The target is an FBD domain-containing protein from Panagrolaimus sp. JU765. Its binding site spans a set of β-strands and the loops around them, and our binder is an antibody Fv.

Target sequence: MEIVSKLNHLKFCYISNHLPSEKLLKFVDAFPKLPMLTLHGKMDDELLKLLASKSSTSNPLKGLMLRPFSGFSIDAVERFFKRATFVHKSSIVLKINATLSEVEEMFKRIDKFEVILLEQEETEVKMKLKKLDEEIFITFATLLNL

Starting antibody: VH: QVQLQESGPGLVKPSETLSLTCTVSGFSLDIPFIHWVRQAPGKGLEWLGVIPTTGYGAYNTPFTSRLTISVDTSKNQFSLKLSSVTAADTAVYYCARERSQYLAHWGQGTLVTVSS VL: EIVLTQSPDFQSVTPKEKVTITCRASQSVGTNLHWYQQKPDQSPKLLIKHASLLESGIPSRFSGSGSGTDFTLTINSLEAEDAATYYCQQNWLPLYTFGQGTKLEIK

This is the structural model for those sequences.
């Protein structure tokens, strides 16, 4: 596990993980507040669940870039967006093991966001998510499997 | 059209701070990842660091004590500062835009020579 | 740190030949390995993304393959403009690393 951030009063963590996902979860869980996290490598759906549960109105997510080797399951991403708390103008990047159609259907099921497609390429999509009945926008980019 | 252009001094004296700016256009800065890469004359590519939209950079290990990467989204500018330079820091410096974990677009590069 | 080792370092090639360049990673990178072409006095240019996906506008004579630790860039019918240095690059760690490069020259 390589960490390339300053740790005093940590507001940002950049992690590359090759260790078992359980160890990563314990490490991330040890931070009481982690509004910005960039993480590459070995991780699983339980990380999304953990990050969503740690977020709240007093501790909202601001920036998250998670690039698991295989991509998160669409079901885990759905539960994440249903539960997580975000700050206005937050930036979320997830690699997802899903098609664009599945992501679009997911946001329809969540029914909390108006989705505005900004850019679409073969393996990358950017969206702006407007949280309904609130003045909160989220910039979301997803890295999709083909 | 995506454009990136590096600018800064061509010559820096040893022990001083090298300062470069990357001016960008043609893409959304909502989720930008701009990388800095350098190439010493006749040598390969060396990754220096990356900055996400949050304004906090991540740096290649040898540079963590000397390198600062920053962003000013209101000016479409990304900056690199490398302190305490030596002749080993002579290189062409590139900024590059990441898409889907690859470096899709590169600036033209700017040569910085560290010499007395 | 993940080290990328390319082979060969240098190759003198004849037009219309098939050329193969390899990149070996010290640890598995899955398919997160990318190939760049750099001509003299130019910036690098993306050729192949995610091991095997050809970038838009790149000629079909270029192809990539591999996963895990062993990767190959192939030029099926070399053209004179393909004389350049080729780099592989991985992005599984906060440290993006490049291979040392493979220089192709025309005989």
């Amino acid at each position: 596990m390589e960490i390339v951030s300053k740790l005093n009063h940590l507001k940002f963590c950049y992690i590359s993980n090759h260790l078992p996902s359980e160890k990563l979860l314990k490490f991330v869980d040890a931070f009481p507040k982690l509004p910005m996290l960039t993480l590459h490598g070995k991780m699983d759906d339980e990380l999304l669940k953990l990050l969503a549960s740690k977020s709240s109105t007093s501790n909202p997510l601001k920036g998250l870039m998670l690039r698991p080797f295989s991509g998160f399951s669409i079901d885990a991403v759905e539960r994440f967006f249903k539960r997580a708390t975000f700050v206005h103008k937050s930036s979320i990047v997830l690699k997802i093991n899903a098609t664009l159609s599945e992501v679009e259907e997911m946001f329809k099921r969540i029914d909390k966001f108006e989705v505005i497609l900004l850019e679409q390429e073969e393996t990358e999509v950017k969206m702006k998510l407007k949280k309904l009945d609130e003045e909160i926008f989220i910039t979301f980019a997803t890295l999709l499997n083909l | 059209q995506v454009q990136l252009q590096e600018s800064g001094p061509g010559l820096v004296k040893p022990s001083e701070t090298l300062s470069l700016t990357c001016t960008v256009s043609g893409f959304s800065l909502d989720i930008p990842f701009i990388h800095w890469v350098r190439q010493a004359p006749g040598k390969g590519l060396e990754w220096l660091g990356v900055i996400p939209t949050t304004g906090y950079g991540a740096y290649n290990t040898p540079f963590t004590s000397r390198l600062t990467i920053s962003v000013d989204t209101s000016k479409n500018q990304f900056s690199l500062k490398l302190s305490s330079v030596t002749a080993a820091d002579t290189a062409v410096y590139y900024c590059a835009r990441e898409r889907s974990q690859y470096l899709a677009h590169w600036g033209q590069g700017t040569l910085v020579t560290v010499s007395s | 740190e993940i080290v990328l080792t390319q082979s060969p370092d240098f190759q003198s090639v004849t037009p219309k030949e098939k050329v193969t360049i390899t990149c070996r990673a010290s640890q598995s990178v899955g398919t997160n390995l990318h190939w760049y072409q750099q001509k003299p006095d130019q910036s690098p240019k993306l050729l192949i993304k995610h091991a095997s996906l050809l970038e838009s506008g790149i000629p079909s004579r270029f192809s990539g393959s591999g996963s895990g630790t062993d990767f190959t860039l192939t030029i099926n019918s070399l053209e004179a403009e393909d004389a350049a240095t080729y780099y592989c690059q991985q992005n599984w760690l906060p440290l993006y690393t490049f291979g040392q490069g493979t220089k192709l020259e025309i005989k």

Numbering runs sequentially along each chain. Every structure and every change in binding here comes from prediction, with nothing measured. Each variant is built on, and compared with, the best design so far, the incumbent.

## Variant 1

We begin with heavy-chain R99N and light-chain P94S, and computed binding goes down. In the incumbent, the arginine forms salt bridges with target E119 and E121, while the proline rests against target V4. The variant has no reliable pose. Neutral asparagine cannot keep those bridges, a plausible cost, though either mutation could be responsible.

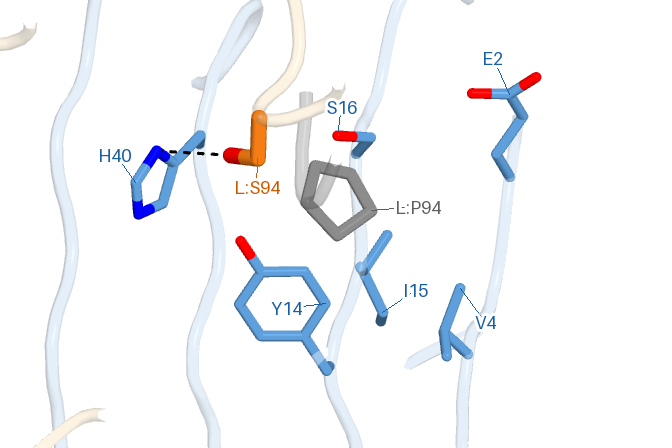
Light-chain P94S, with the old side chain gray, the new one orange, and target residues including V4, Y14 and H40 blue. These views use one predicted model apiece and draw its polar contacts as dashes; the text counts only contacts that most of the models share.

## Variant 2

Heavy-chain Y56N and R99N, together with light-chain Q27I, rank lower than the start. The tyrosine lies against target F12 and M36, the arginine pairs with target E119 and E121, and the glutamine only grazes target H18. The variant cannot be placed with confidence, but giving up both an aromatic ring and a positive charge probably hurts.

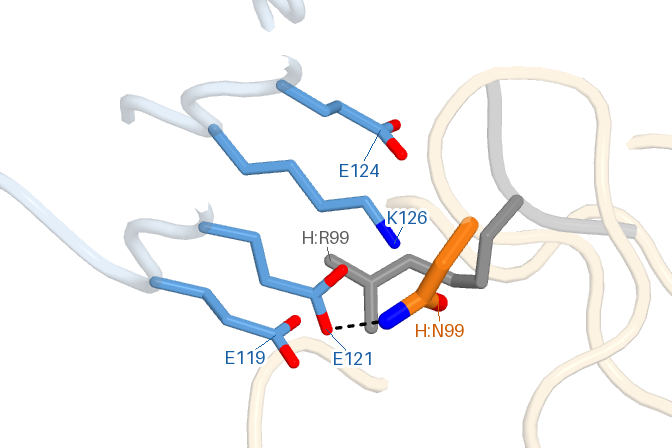
Heavy-chain R99N beside target E119, E121, E124 and K126.

## Variant 3

Three heavy-chain mutations, D30T, R99N and Y102G, come out behind in the prediction. The first two remove charges that pair with target K128, E119 and E121; the tyrosine hardly reaches target E121. Lost salt bridges are the likely explanation, although there is no dependable structure to check.

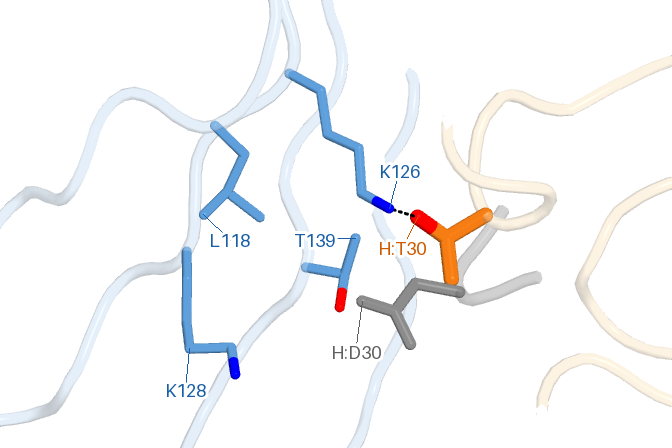
Heavy-chain D30T near target L118, K126, K128 and T139.

## Variant 4

With heavy-chain I31Y and light-chain N91S, the modelled interaction gets stronger. Where isoleucine merely brushes the surface, tyrosine hydrogen-bonds to target S91 and packs against L118, K126, F137 and I138. Light-chain position 91 makes little contact either way. The pose also shifts, bringing heavy-chain T54 against target K89 and giving light-chain W92 a backbone hydrogen bond to target H40.

The ring covering a largely nonpolar patch looks like the main gain, but the mutations are not tested separately. Both carry forward.

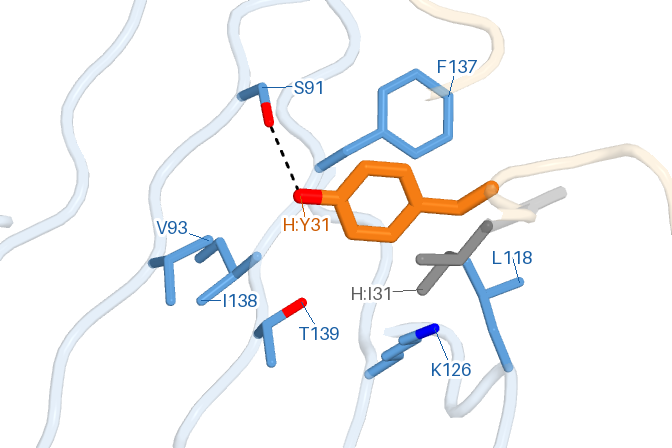
Heavy-chain I31Y among target S91, L118, K126 and F137, with the old binder laid onto the new pose.

## Variant 5

Heavy-chain F33E with light-chain W92Q scores far below the incumbent. There, the phenylalanine leans on target K126, and the tryptophan packs against target F69 while making its backbone bond to H40. No convincing pose emerges for the variant. Even though glutamate could pair with a lysine, two flexible polar side chains apparently cannot replace these rings.

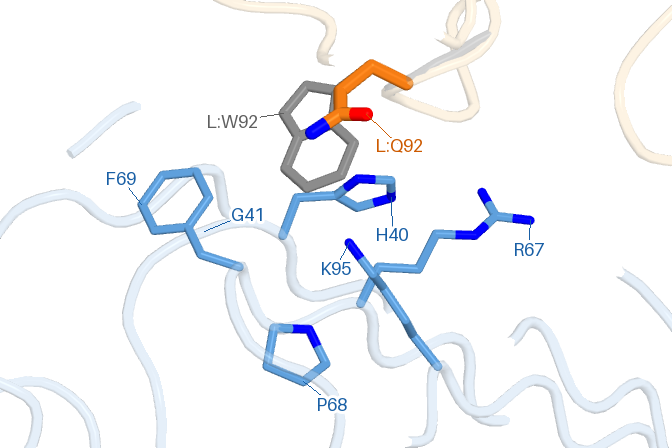
Light-chain W92Q, overlaid on the earlier pose, near target H40, R67 and F69.

## Variant 6

Heavy-chain Y31H and light-chain Q27G send computed binding sharply down. The glutamine only skims target E2 and S16, so suspicion falls on the tyrosine, which is well seated among target L118, K126, F137 and I138. Histidine is smaller and more polar and may cover that patch poorly, though the new arrangement is too uncertain to inspect.

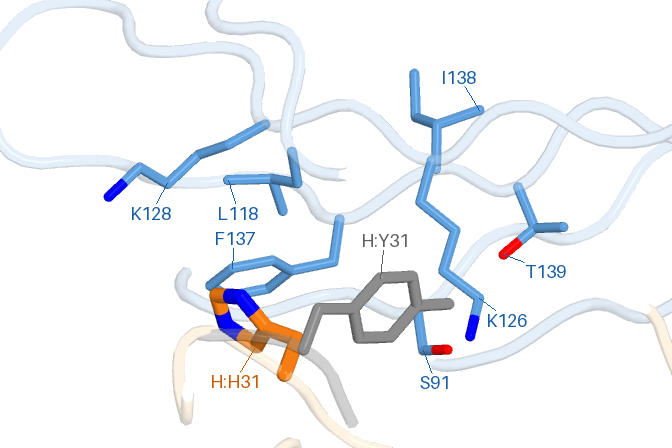
Heavy-chain Y31H, overlaid on the earlier pose, with target S91, L118, K126 and F137.

## Variant 7

For heavy-chain R99E and S100Y, the modelled interaction gets much weaker. The first puts a negative charge where arginine pairs with target E119 and E121. The second puts a bulky ring where serine hydrogen-bonds to target E121, T123 and E124. Without a trustworthy pose, repulsion and crowding remain inferences.

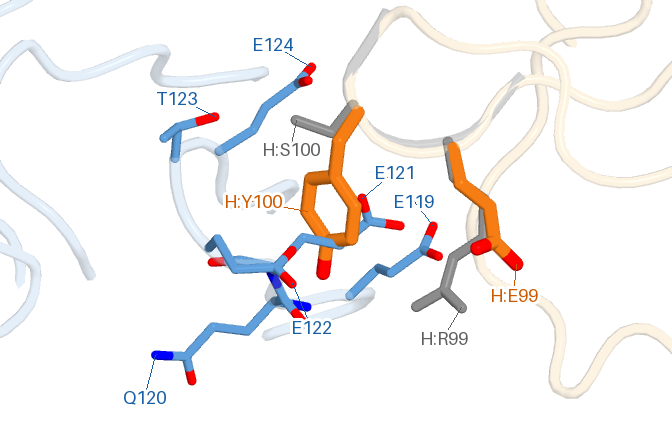
Heavy-chain R99E and S100Y, overlaid on the earlier pose, beside target E119 through E124.

## Variant 8

Heavy-chain D30E plus R99H ranks far lower. Glutamate keeps the charge that pairs with target K128, but lengthens the side chain. Histidine is shorter than arginine and mostly neutral, so it is probably a poor partner for target E119 and E121. The prediction settles on no clear pose, and we cannot divide the cost.

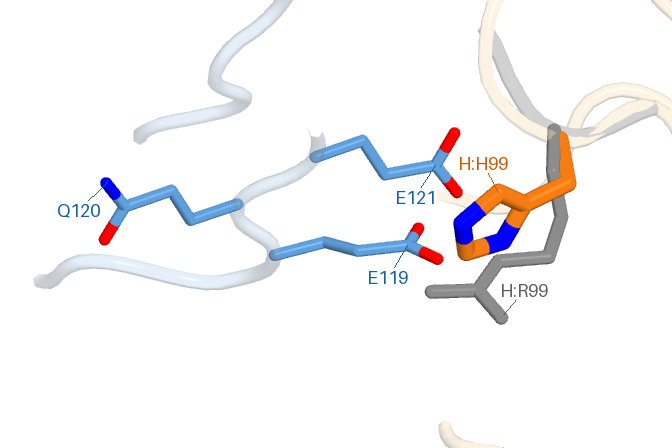
Heavy-chain R99H, overlaid on the earlier pose, near target E119, Q120 and E121.

## Variant 9

Heavy-chain P52N and Y56F, with light-chain W92F, come out ahead in the prediction. The proline has no steady contact, whereas asparagine hydrogen-bonds to target S91. Heavy-chain Y56 touches target M36 and K62; without its hydroxyl, the ring lies across M36, G63, L64, M65 and S91, a mostly nonpolar surface that plausibly suits it.

Light-chain F92 keeps target F69 but loses the backbone bond to H40, while light-chain S91 gains one to target R67. All three mutations join the incumbent and share the credit.

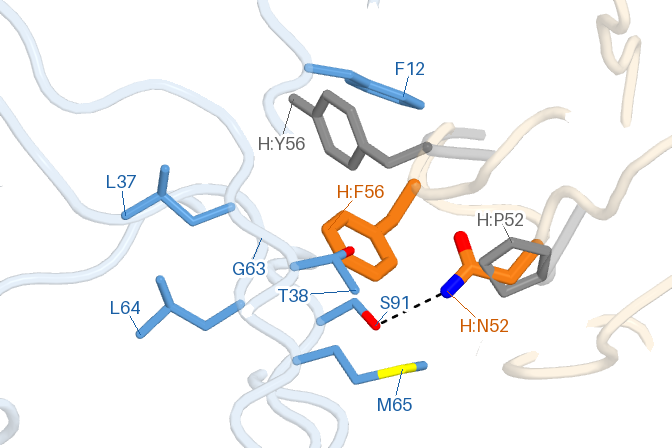
Heavy-chain Y56F and P52N with target G63, L64, M65 and S91.

## Variant 10

Computed binding falls steeply with heavy-chain Y31V and F56G. Valine cannot reproduce the tyrosine's hydrogen bonds to target S91 and T139 or its broad packing, and glycine offers no side chain to the patch around target M36 and M65. No pose is predicted reliably, presumably because two packing sites are stripped at once.

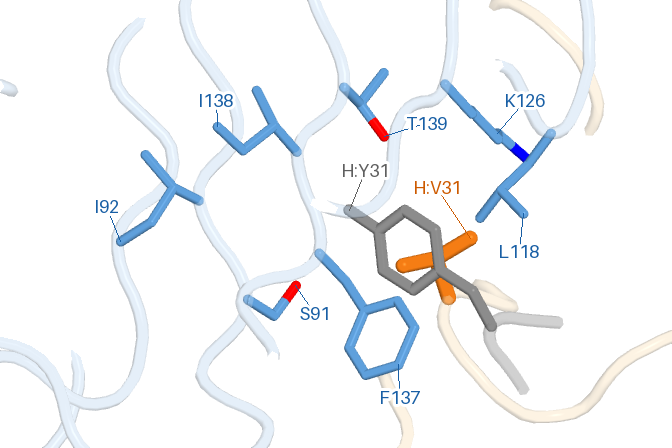
Heavy-chain Y31V among target S91, L118, F137 and T139.

## Variant 11

Heavy-chain F56L with light-chain F92W scores above the incumbent. Leucine still covers target G63, L64 and M65, suggesting that this patch needs no aromatic ring. The restored tryptophan keeps target F69, adds packing on H40 and makes a backbone bond to R67.

Elsewhere, heavy-chain D30 switches its salt bridge from target K128 to K89, and heavy-chain Y31 trades target S91 and I138 for E119. Either mutation could drive the gain, and both are kept.

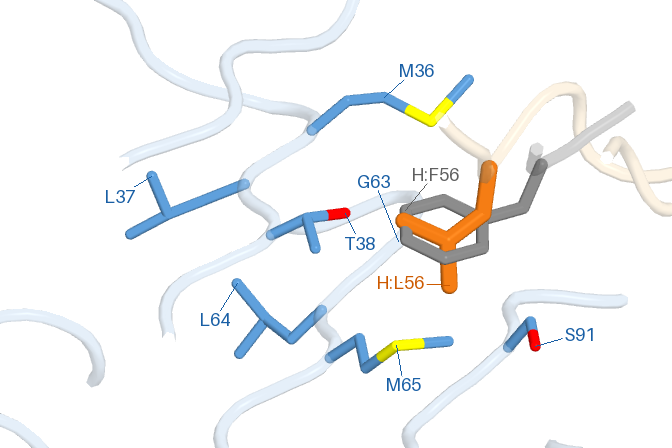
Heavy-chain F56L beside target M36, G63, L64 and M65.

## Variant 12

Light-chain L93D and P94A make the modelled interaction stronger. Aspartate retains leucine's packing on target H40 and adds a hydrogen bond to Y14. Alanine only brushes target Y14, T38 and M65, where proline packs, and light-chain W92 loses its backbone bond to target R67. The new hydrogen bond may outweigh these losses, but the contacts do not fully explain the result. This pair carries forward.

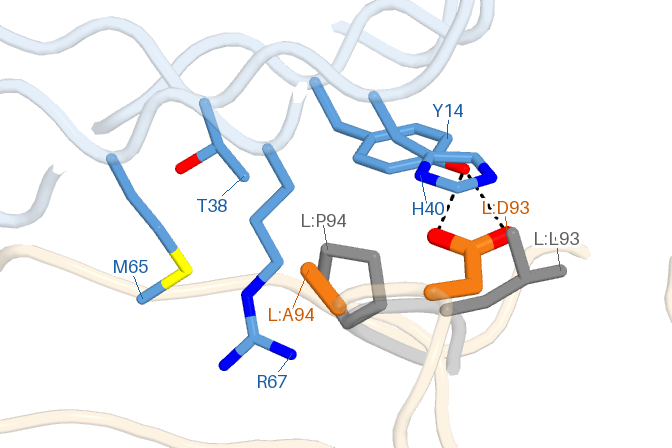
Light-chain L93D and P94A with target Y14, T38, H40, M65 and R67.

## Variant 13

Heavy-chain L56D and light-chain A94Q land far behind in the prediction. In the incumbent, the leucine now contacts target M36, G63, L64, M65 and S91, and burying a charge there is probably costly. Glutamine may also crowd the spot where alanine sits lightly, although the variant yields no credible pose to confirm either idea.

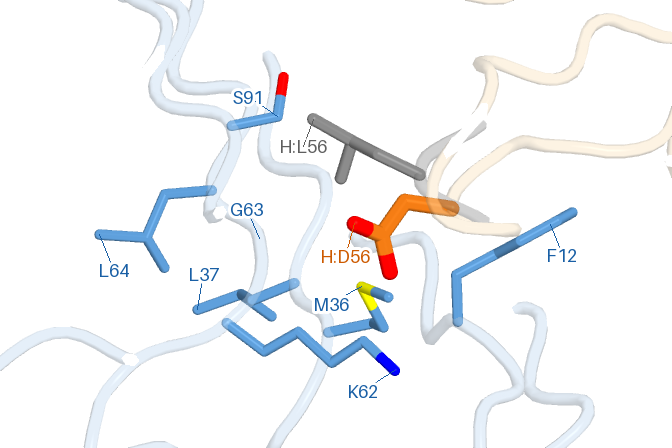
Heavy-chain L56D, overlaid on the earlier pose, near target M36, G63, L64 and S91.

## Variant 14

With heavy-chain Y31W, V50L and G57P, the design ranks lower. Tryptophan keeps target L118 and K126 but exchanges E119 and F137 for M127 and T139. Leucine gains packing on target M65, and proline adds target F12 while keeping the backbone bond to T38.

The pose shifts. Heavy-chain E98 gains a salt bridge to target R67, but heavy-chain D30 loses target K89 and F137, and heavy-chain R97 approaches the like-charged target K126. Those costs seem to outweigh the added contacts, and the incumbent stays.

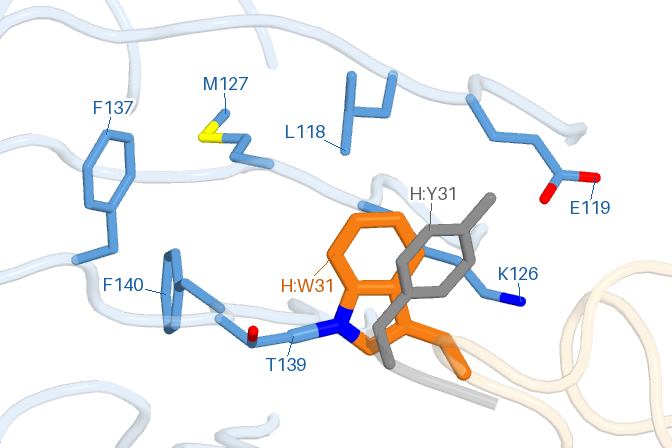
Heavy-chain Y31W among target L118, K126, M127, F137 and T139.

## What the predictions favor

The best design is variant 12, which ranks far higher than the start. It carries heavy-chain I31Y, P52N and Y56L, and light-chain N91S, L93D and P94A.

Its sequence: VH: QVQLQESGPGLVKPSETLSLTCTVSGFSLDYPFIHWVRQAPGKGLEWLGVINTTGLGAYNTPFTSRLTISVDTSKNQFSLKLSSVTAADTAVYYCARERSQYLAHWGQGTLVTVSS VL: EIVLTQSPDFQSVTPKEKVTITCRASQSVGTNLHWYQQKPDQSPKLLIKHASLLESGIPSRFSGSGSGTDFTLTINSLEAEDAATYYCQQSWDALYTFGQGTKLEIK

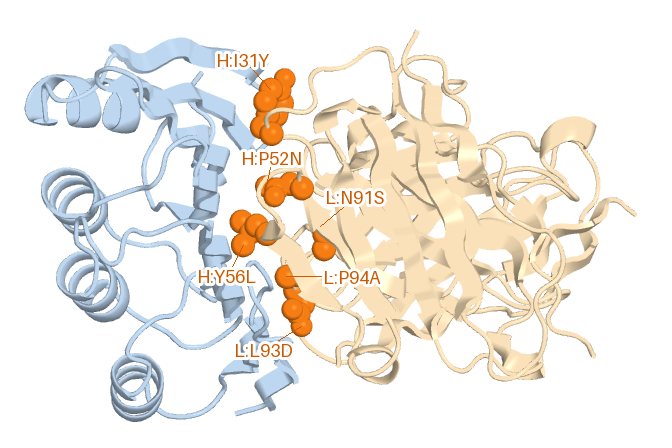
The whole final complex, with the target pale blue, the binder pale orange, and side chains that differ from the start as orange spheres.

Since mutations always arrive in groups, the preferences at single positions are inferences. For packing, the predictions favor tyrosine at heavy-chain 31 against target L118, K126 and F137, and a hydrophobic side chain such as leucine at heavy-chain 56 over target M36 and M65. They also favor keeping the rings of heavy-chain F33, on target M65 and V93, and light-chain W92, on target H40 and F69.

Among polar contacts, they favor heavy-chain R99 facing target E119 and E121, with small heavy-chain S100 beside it. Heavy-chain D30 pairs with target K89, while heavy-chain N52 and light-chain D93 supply hydrogen bonds to target S91 and Y14, respectively.

The changes to avoid are those found in the lower-ranking variants: removing or reversing the charge at heavy-chain 99, shrinking or enlarging the tyrosine at heavy-chain 31, putting glycine or a small polar residue at heavy-chain 56, and trading the interface's aromatic rings for polar side chains.